Engineer: The target is flagellar protein FliS from Planctomycetaceae: MSFAQQAYRRSTQTQWTRIDLLLALYAATERTLLAGAAAVEQNDLDQASAKAVHARKQLLAILEGVEPGPDGGADNIRRLLTFCHHCVNVNTSASWNDAARIIRTLKSAFEGVQDEARQLEAAGEIPSLDVTSRRAVVA

The starting minibinder is: MSKKEFIKFFGLKILDKEDKDKLEEFVELLEEMLEEDEALSEEEIEIIKEIIKILKKRIKKMS

Co-folded model of the target and the binder:
Amino acid sequence: MSFAQQAYRRSTQTQWTRIDLLLALYAATERTLLAGAAAVEQNDLDQASAKAVHARKQLLAILEGVEPGPDGGADNIRRLLTFCHHCVNVNTSASWNDAARIIRTLKSAFEGVQDEARQLEAAGEIPSLDVTSRRAVVA
Amino acid sequence: MSKKEFIKFFGLKILDKEDKDKLEEFVELLEEMLEEDEALSEEEIEIIKEIIKILKKRIKKMS
């Protein structure tokens, strides 16, 4: 790849989209939940408690990011996230793994629409990362 | 449910909040993830660092 091609690509591409950030957060949350399951399995109560604090913060941040309302699809996602939060509170190896499996399923669903979500954001049908102004790469 | 409706549910509405305390809480979470999650990919690290930058700029303007 030439220097001109690298400079051109950097100047014309939106660096990151909302779906990119969402997937990073889901991936990290899945890892936290699996670590909590492992901690409980190993009877490491201090580590399980530390992972529970982190997992709850992650799950609540994701939940706050889902559009609220009586929308059937949004309700299902919100119910699944609330159930994951409950699973962390139940604090058994099985409940932690149940939460992790749900997060992985949601992550996979959003991965399946990642390119389409990027296109919708570029077209202005989804708000950009900086809702006050989208400045970077528009020439 | 259409694909467009499904995509709407991932909006990360916390990014649109006008609540300084909630944005600060989210920045703290992201910073904790950078420090503690050894399995973050280079791409994930770049994304998280960029969003922290955006949020801190917004928080500064709120004061």
């Amino acid at each position: 790849m030439s220097f001109a091609q690298q400079a051109y690509r950097r100047s014309t591409q939106t660096q990151w989209t909302r779906i990119d950030l969402l997937l990073a957060l889901y991936a990290a949350t899945e890892r936290t939940l699996l670590a909590g399951a492992a901690a409980v399995e190993q009877n490491d109560l201090d580590q399980a408690s530390a992972k529970a604090v982190h997992a709850r913060k992650q799950l609540l941040a994701i939940l706050e990011g889902v559009e609220p309302g009586p929308d059937g699809g949004a309700d299902n996602i919100r119910r699944l996230l609330t159930f994951c939060h409950h699973c962390v509170n139940v604090n058994t190896s099985a409940s932690w793994n149940d939460a992790a499996r749900i997060i992985r399923t949601l992550k996979s669903a959003f991965e399946g629409v990642q390119d389409e979500a990027r296109q919708l954001e570029a077209a202005g049908e989804i708000p950009s990362l900086d809702v006050t102004s989208r400045r970077a790469v528009v020439a | 449910m259409s694909k467009k409706e499904f995509i709407k549910f991932f909006g990360l509405k916390i990014l649109d909040k006008e609540d300084k305390d909630k944005l600060e809480e989210f920045v703290e979470l992201l910073e904790e993830m950078l420090e503690e999650d050894e399995a973050l990919s280079e791409e994930e690290i770049e994304i998280i660092k960029e969003i922290i930058k955006i949020l801190k700029k917004r928080i500064k303007k709120m004061s």

All structures, and all verdicts on binding, are computed rather than measured.

What does the binder replacement p.Phe10Val do in the first round?

Analyst: Predicted affinity is about the same, so the parent sequence stays. In helix 1, Phe10 rests against target Leu22 and Phe110. Valine keeps Phe110 and trades Leu22 for Val66, suggesting that this hydrophobic patch doesn't require a ring.

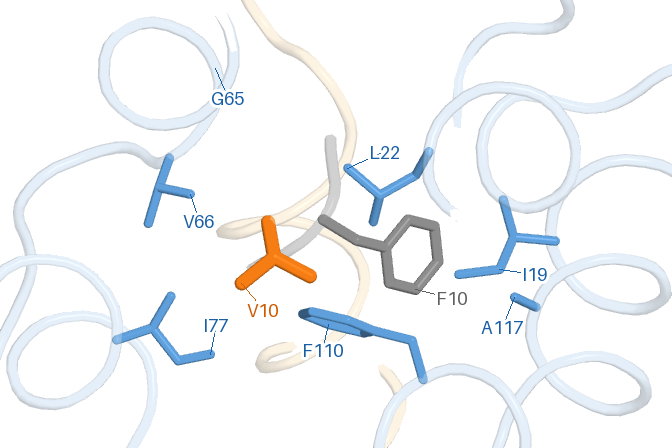
Binder p.Phe10Val, with the old side chain gray, the new one orange, and target residues including Leu22, Val66 and Phe110 blue. Here and below, any dashes link polar atoms that lie close in one sampled model; the discussion ignores those that don't recur across predictions.

Engineer: And p.Phe6Leu, in the same helix?

Analyst: The modelled interaction hardly changes. Leucine, also hydrophobic, covers the same target residues, Ala109, Phe110 and Val113, though binder Lys4 loses target Leu120. It isn't kept.

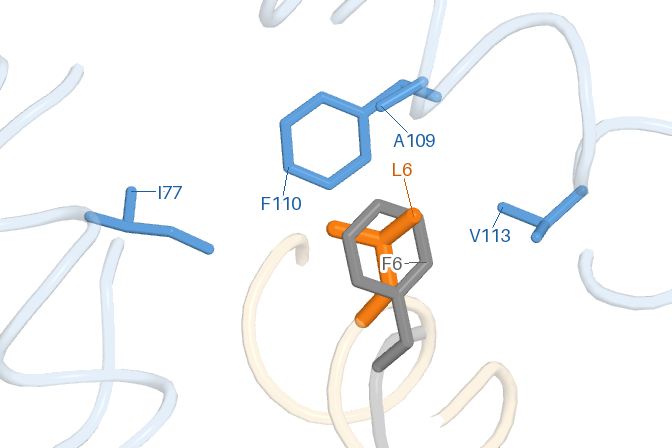
Binder p.Phe6Leu beside target Ala109, Phe110 and Val113.

Engineer: What about p.Leu40Ala, in the loop before helix 3?

Analyst: It is predicted to bind better and becomes the parent sequence. Either side chain only grazes target Arg31, and some contacts elsewhere disappear, including binder Glu32's hydrogen bond to target His54. The contacts don't explain the gain.

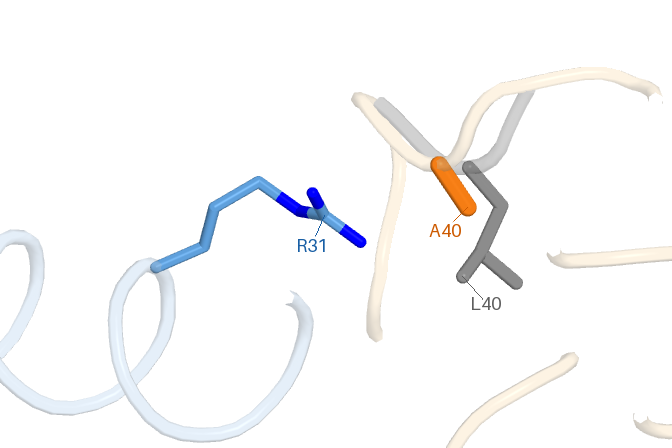
Binder p.Leu40Ala with target Arg31.

Engineer: How does p.Leu29Lys + p.Ala39Lys fare?

Analyst: Predicted affinity decreases sharply, and the pair is dropped. In the parent sequence, Leu29 in helix 2 lies against target Lys57 and Gln58, while loop residue Ala39 brushes target Arg31. The variant can't be placed reliably. Repulsion between positive charges is plausible at either site, but neither replacement is isolated.

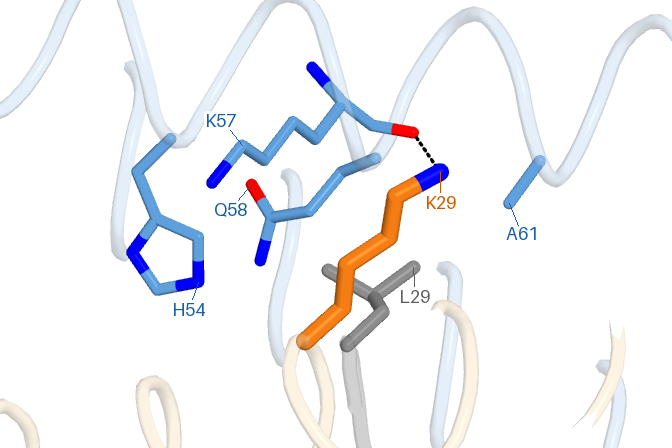
Binder p.Leu29Lys with target His54, Lys57, Gln58 and Ala61.

Engineer: What happens with p.Lys13Met, in the loop after helix 1?

Analyst: Predicted binding holds level, so lysine stays. Methionine still touches target Gly65 but loses the backbone hydrogen bond to it and the contact with target Glu67. Those links appear dispensable here.

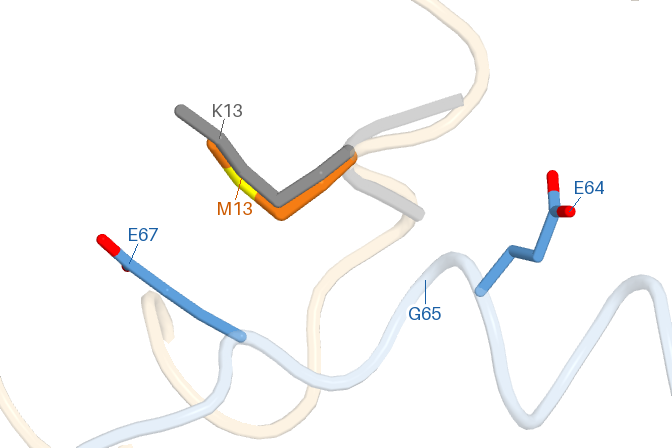
Binder p.Lys13Met near target Glu64, Gly65 and Glu67.

Engineer: And p.Glu32Gln + p.Glu44Lys, in helices 2 and 3?

Analyst: The modelled interaction gets much weaker, so neither is kept. Glu32 forms a salt bridge with target Lys57, and Glu44 with target Arg31. Gln32 instead hydrogen-bonds to target His54, while Lys44 lies against target Trp16. Losing both charge pairs probably hurts, though their shares can't be separated and packing elsewhere shifts too.

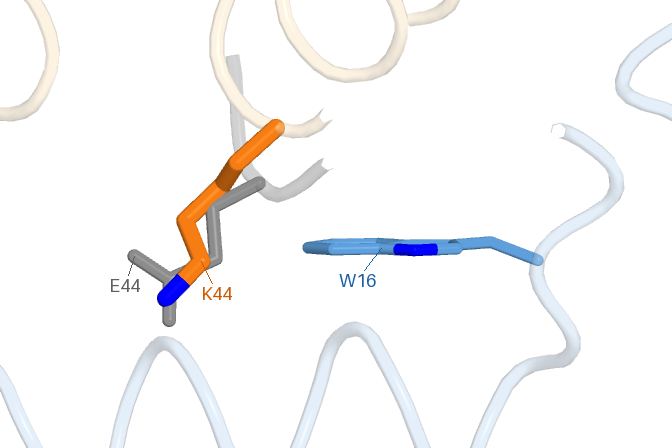
Binder p.Glu44Lys with target Trp16, the old binder superimposed on the new pose.

Engineer: What does p.Ala39Glu do?

Analyst: It leaves predicted affinity essentially unchanged and isn't adopted. Like alanine, glutamate only skims target Arg31, forming no salt bridge despite its complementary charge.

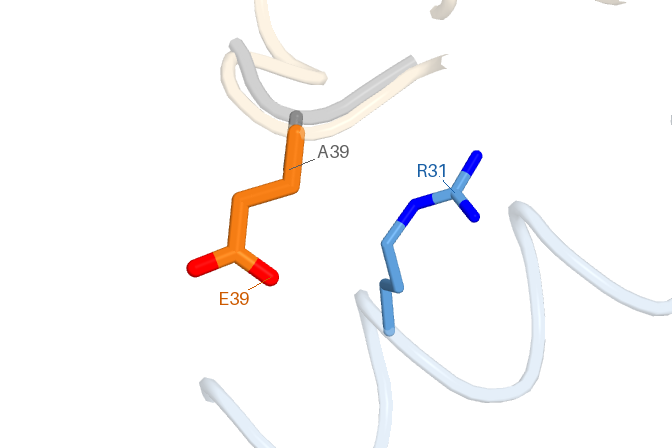
Binder p.Ala39Glu with target Arg31.

Engineer: How about p.Glu18Met + p.Lys22His?

Analyst: That variant is predicted to bind far worse and is discarded. Loop residue Glu18 has no stable target partner, whereas Lys22 in helix 2 pairs with target Glu64. Mostly uncharged histidine might forfeit that bridge, but there is no dependable pose to confirm this.

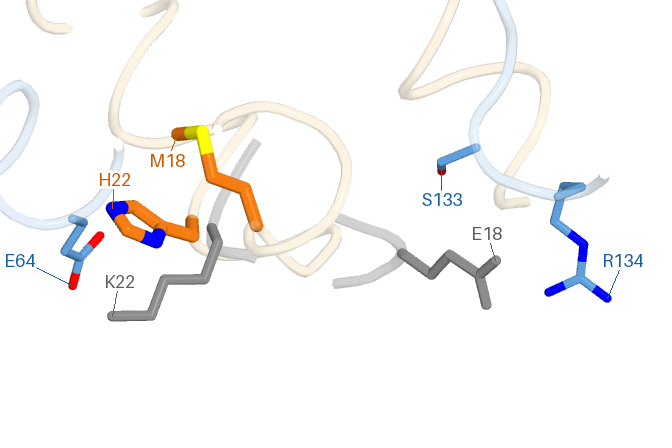
Binder p.Glu18Met + p.Lys22His overlaid on the parent sequence's pose, with target Glu64, Ser133 and Arg134.

Engineer: What comes of p.Leu12Arg + p.Glu46Asp?

Analyst: Modelled binding is similar, and the parent sequence stands. In the loop, Arg12 keeps the backbone hydrogen bond to target Arg18 but exchanges leucine's contacts with target Leu21, Leu22 and Gly65 for a salt bridge to Glu67. In helix 3, the shorter Asp46 scarcely reaches target Trp16. New contacts, including binder Lys17 with target Glu64, may offset the losses.

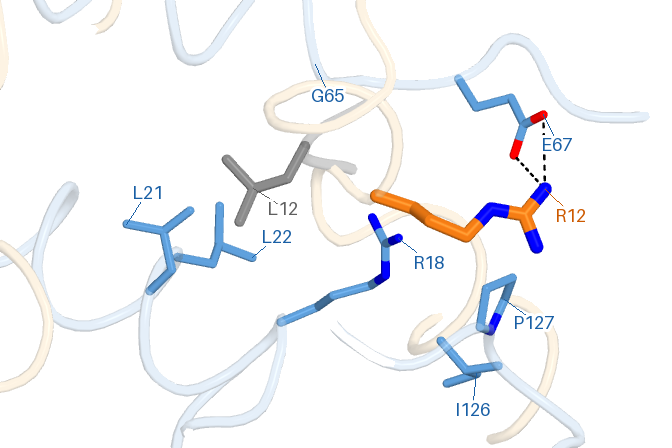
Binder p.Leu12Arg among target Arg18, Leu21, Leu22 and Glu67.

Engineer: And the round with p.Leu29Gly + p.Glu42Arg?

Analyst: There is a large decrease in predicted affinity, so both are dropped. Glycine loses leucine's packing against target Lys57 and Gln58, and may also loosen helix 2. Binder position 42, in helix 3, has no lasting target contact either way, making position 29 the likelier, though unproven, cause.

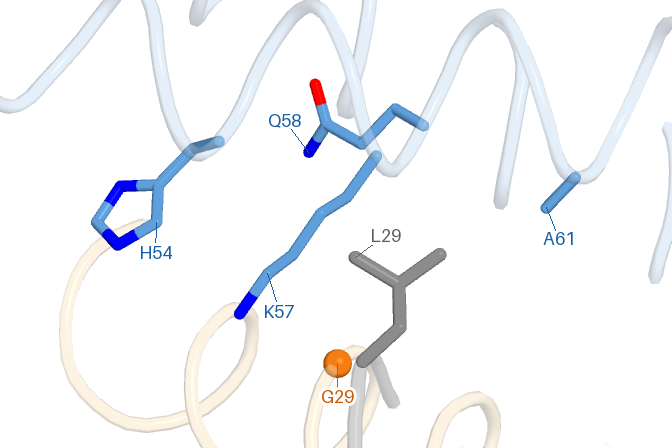
Binder p.Leu29Gly with target His54, Lys57, Gln58 and Ala61.

Engineer: What about p.Phe9Ile + p.Glu18Lys?

Analyst: The pair is predicted to bind about as well and isn't retained. In helix 1, Phe9 touches target Gly69 and Ala74. Isoleucine keeps Ala74 and adds a backbone hydrogen bond with target Glu67. Binder position 18 still has no steady partner.

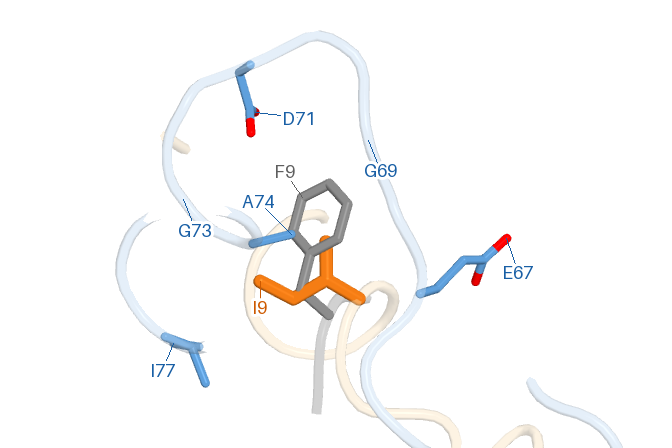
Binder p.Phe9Ile near target Glu67, Gly69 and Ala74.

Engineer: How does p.Asp37Lys do, in the loop after helix 2?

Analyst: The modelled interaction gets weaker, so aspartate stays. Asp37 forms a salt bridge with target Arg31, while lysine finds no stable contact. That charge pair appears to matter, and a new bridge from binder Glu36 to target Lys51 doesn't make up for it.

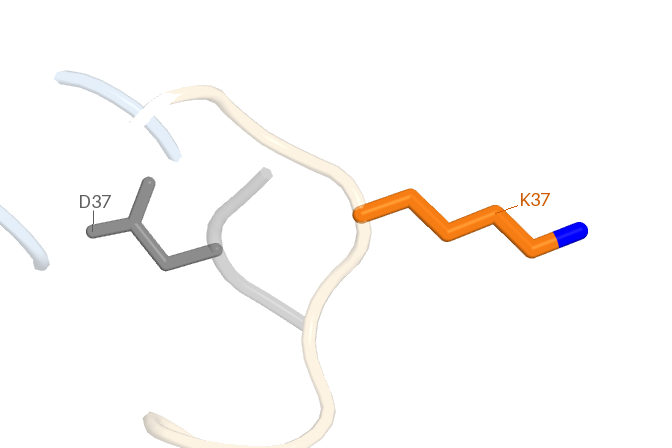
Binder p.Asp37Lys, the old binder superimposed on the new pose, with no target residue near enough to draw.

Engineer: And p.Phe9Lys + p.Glu18Asn?

Analyst: Little changes in predicted affinity, and the parent sequence remains. Lys9 loses the ring's contacts with target Gly69 and Ala74 but makes a backbone hydrogen bond with Glu67. Asn18 has no consistent contact. Both binder positions seem tolerant.

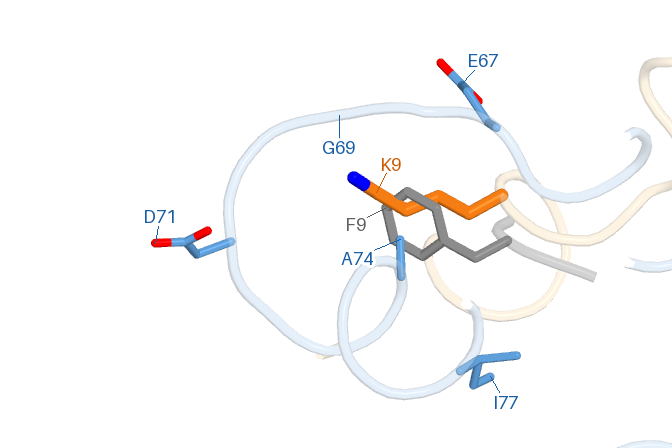
Binder p.Phe9Lys near target Glu67, Gly69 and Ala74.

Engineer: What does p.Lys3Arg do in helix 1?

Analyst: Expected binding is much the same, so it isn't kept. Lysine lies against target Val113 and Glu116. Arginine retains Val113, forms a salt bridge with Glu116 and hydrogen-bonds to the backbone of target Gly112. Such polar links may add little because water competes for them.

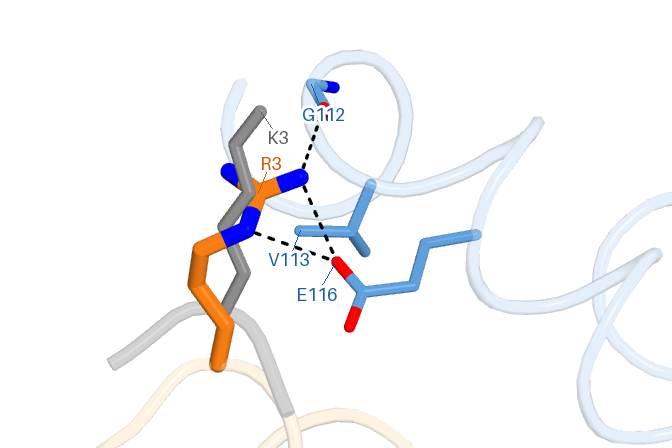
Binder p.Lys3Arg beside target Gly112, Val113 and Glu116.

Engineer: How does p.Asp16Tyr + p.Glu46Val turn out?

Analyst: It is predicted to bind much worse and is set aside. Loop residue Asp16 makes a salt bridge with target Arg18, which tyrosine can only lean against. Val46 touches target Trp16, as glutamate does. The lost bridge is the likelier explanation, although the replacements aren't tested apart.

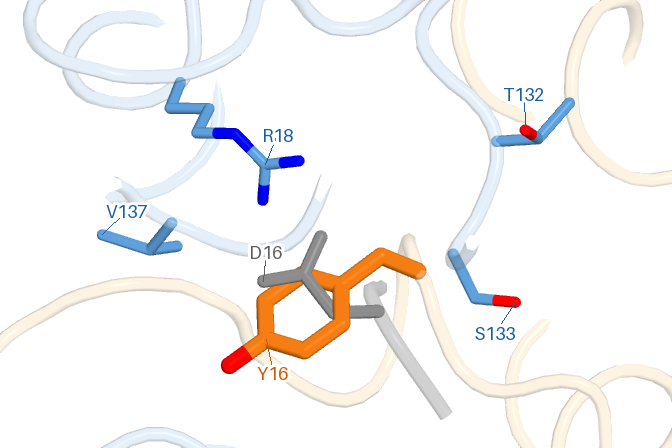
Binder p.Asp16Tyr with target Arg18, Thr132, Ser133 and Val137.

Engineer: And p.Phe10Ile + p.Ile51Val?

Analyst: Predicted affinity increases, and this becomes the parent sequence. Phe10 by now contacts only target Phe110, whereas isoleucine also reaches Leu22 and Ile77. In helix 3, Val51 keeps target Leu21 and Leu129, and elsewhere binder Lys17 gains a bridge to target Glu64. At position 10, isoleucine may fit the patch better than a bulky ring or the smaller valine, but the gain belongs to the pair.

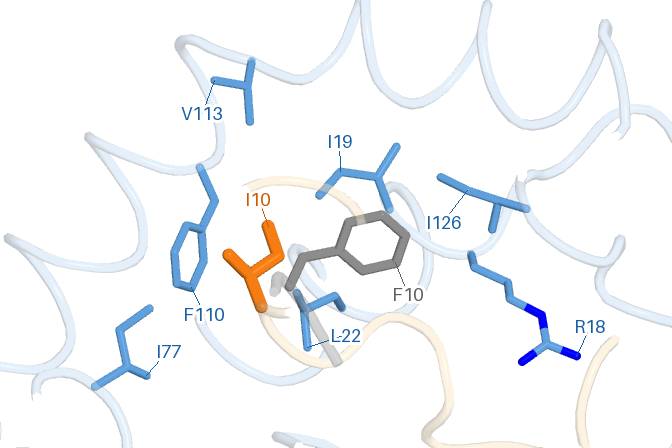
Binder p.Phe10Ile among target Leu22, Ile77 and Phe110.

Engineer: Which design is best overall?

Analyst: The one carrying p.Phe10Ile + p.Leu40Ala + p.Ile51Val, which has a confidently modelled interface and is predicted to bind far better than the start: MSKKEFIKFIGLKILDKEDKDKLEEFVELLEEMLEEDEAASEEEIEIIKEVIKILKKRIKKMS

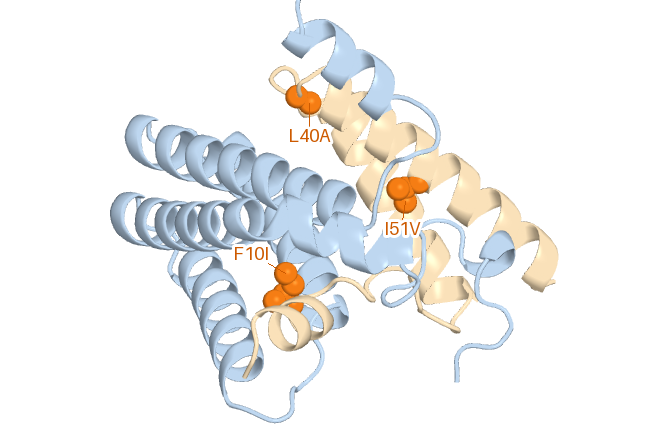
The whole final complex, target pale blue and binder pale orange, with side chains that differ from the start as orange spheres.

Engineer: What does this target want from a binder?

Analyst: The predictions favor hydrophobic packing bordered by complementary charges. Binder Phe6, Ile7 and Ile10 cover the target surface around Ile77, Phe110 and Val113, while binder Ile47 and Val51 meet target Leu21. Nonpolar side chains suit these sites, with no ring needed at 6 or 10. Leucine appears to suit binder position 29, against target Lys57 and Gln58, and alanine is favored over leucine at 40.

They also favor acidic binder residues at 16, 32, 37 and 44, facing the target's Arg18, Lys57 and, for the last two, Arg31, plus lysine at 22 facing target Glu64. Of these, only Asp37 is tested alone. Binder positions 3, 9 and 13 look more forgiving. The changes to avoid, on these predictions, are neutralizing or reversing the charges at 16, 22, 32, 37 and 44, and replacing Leu29 with glycine or lysine.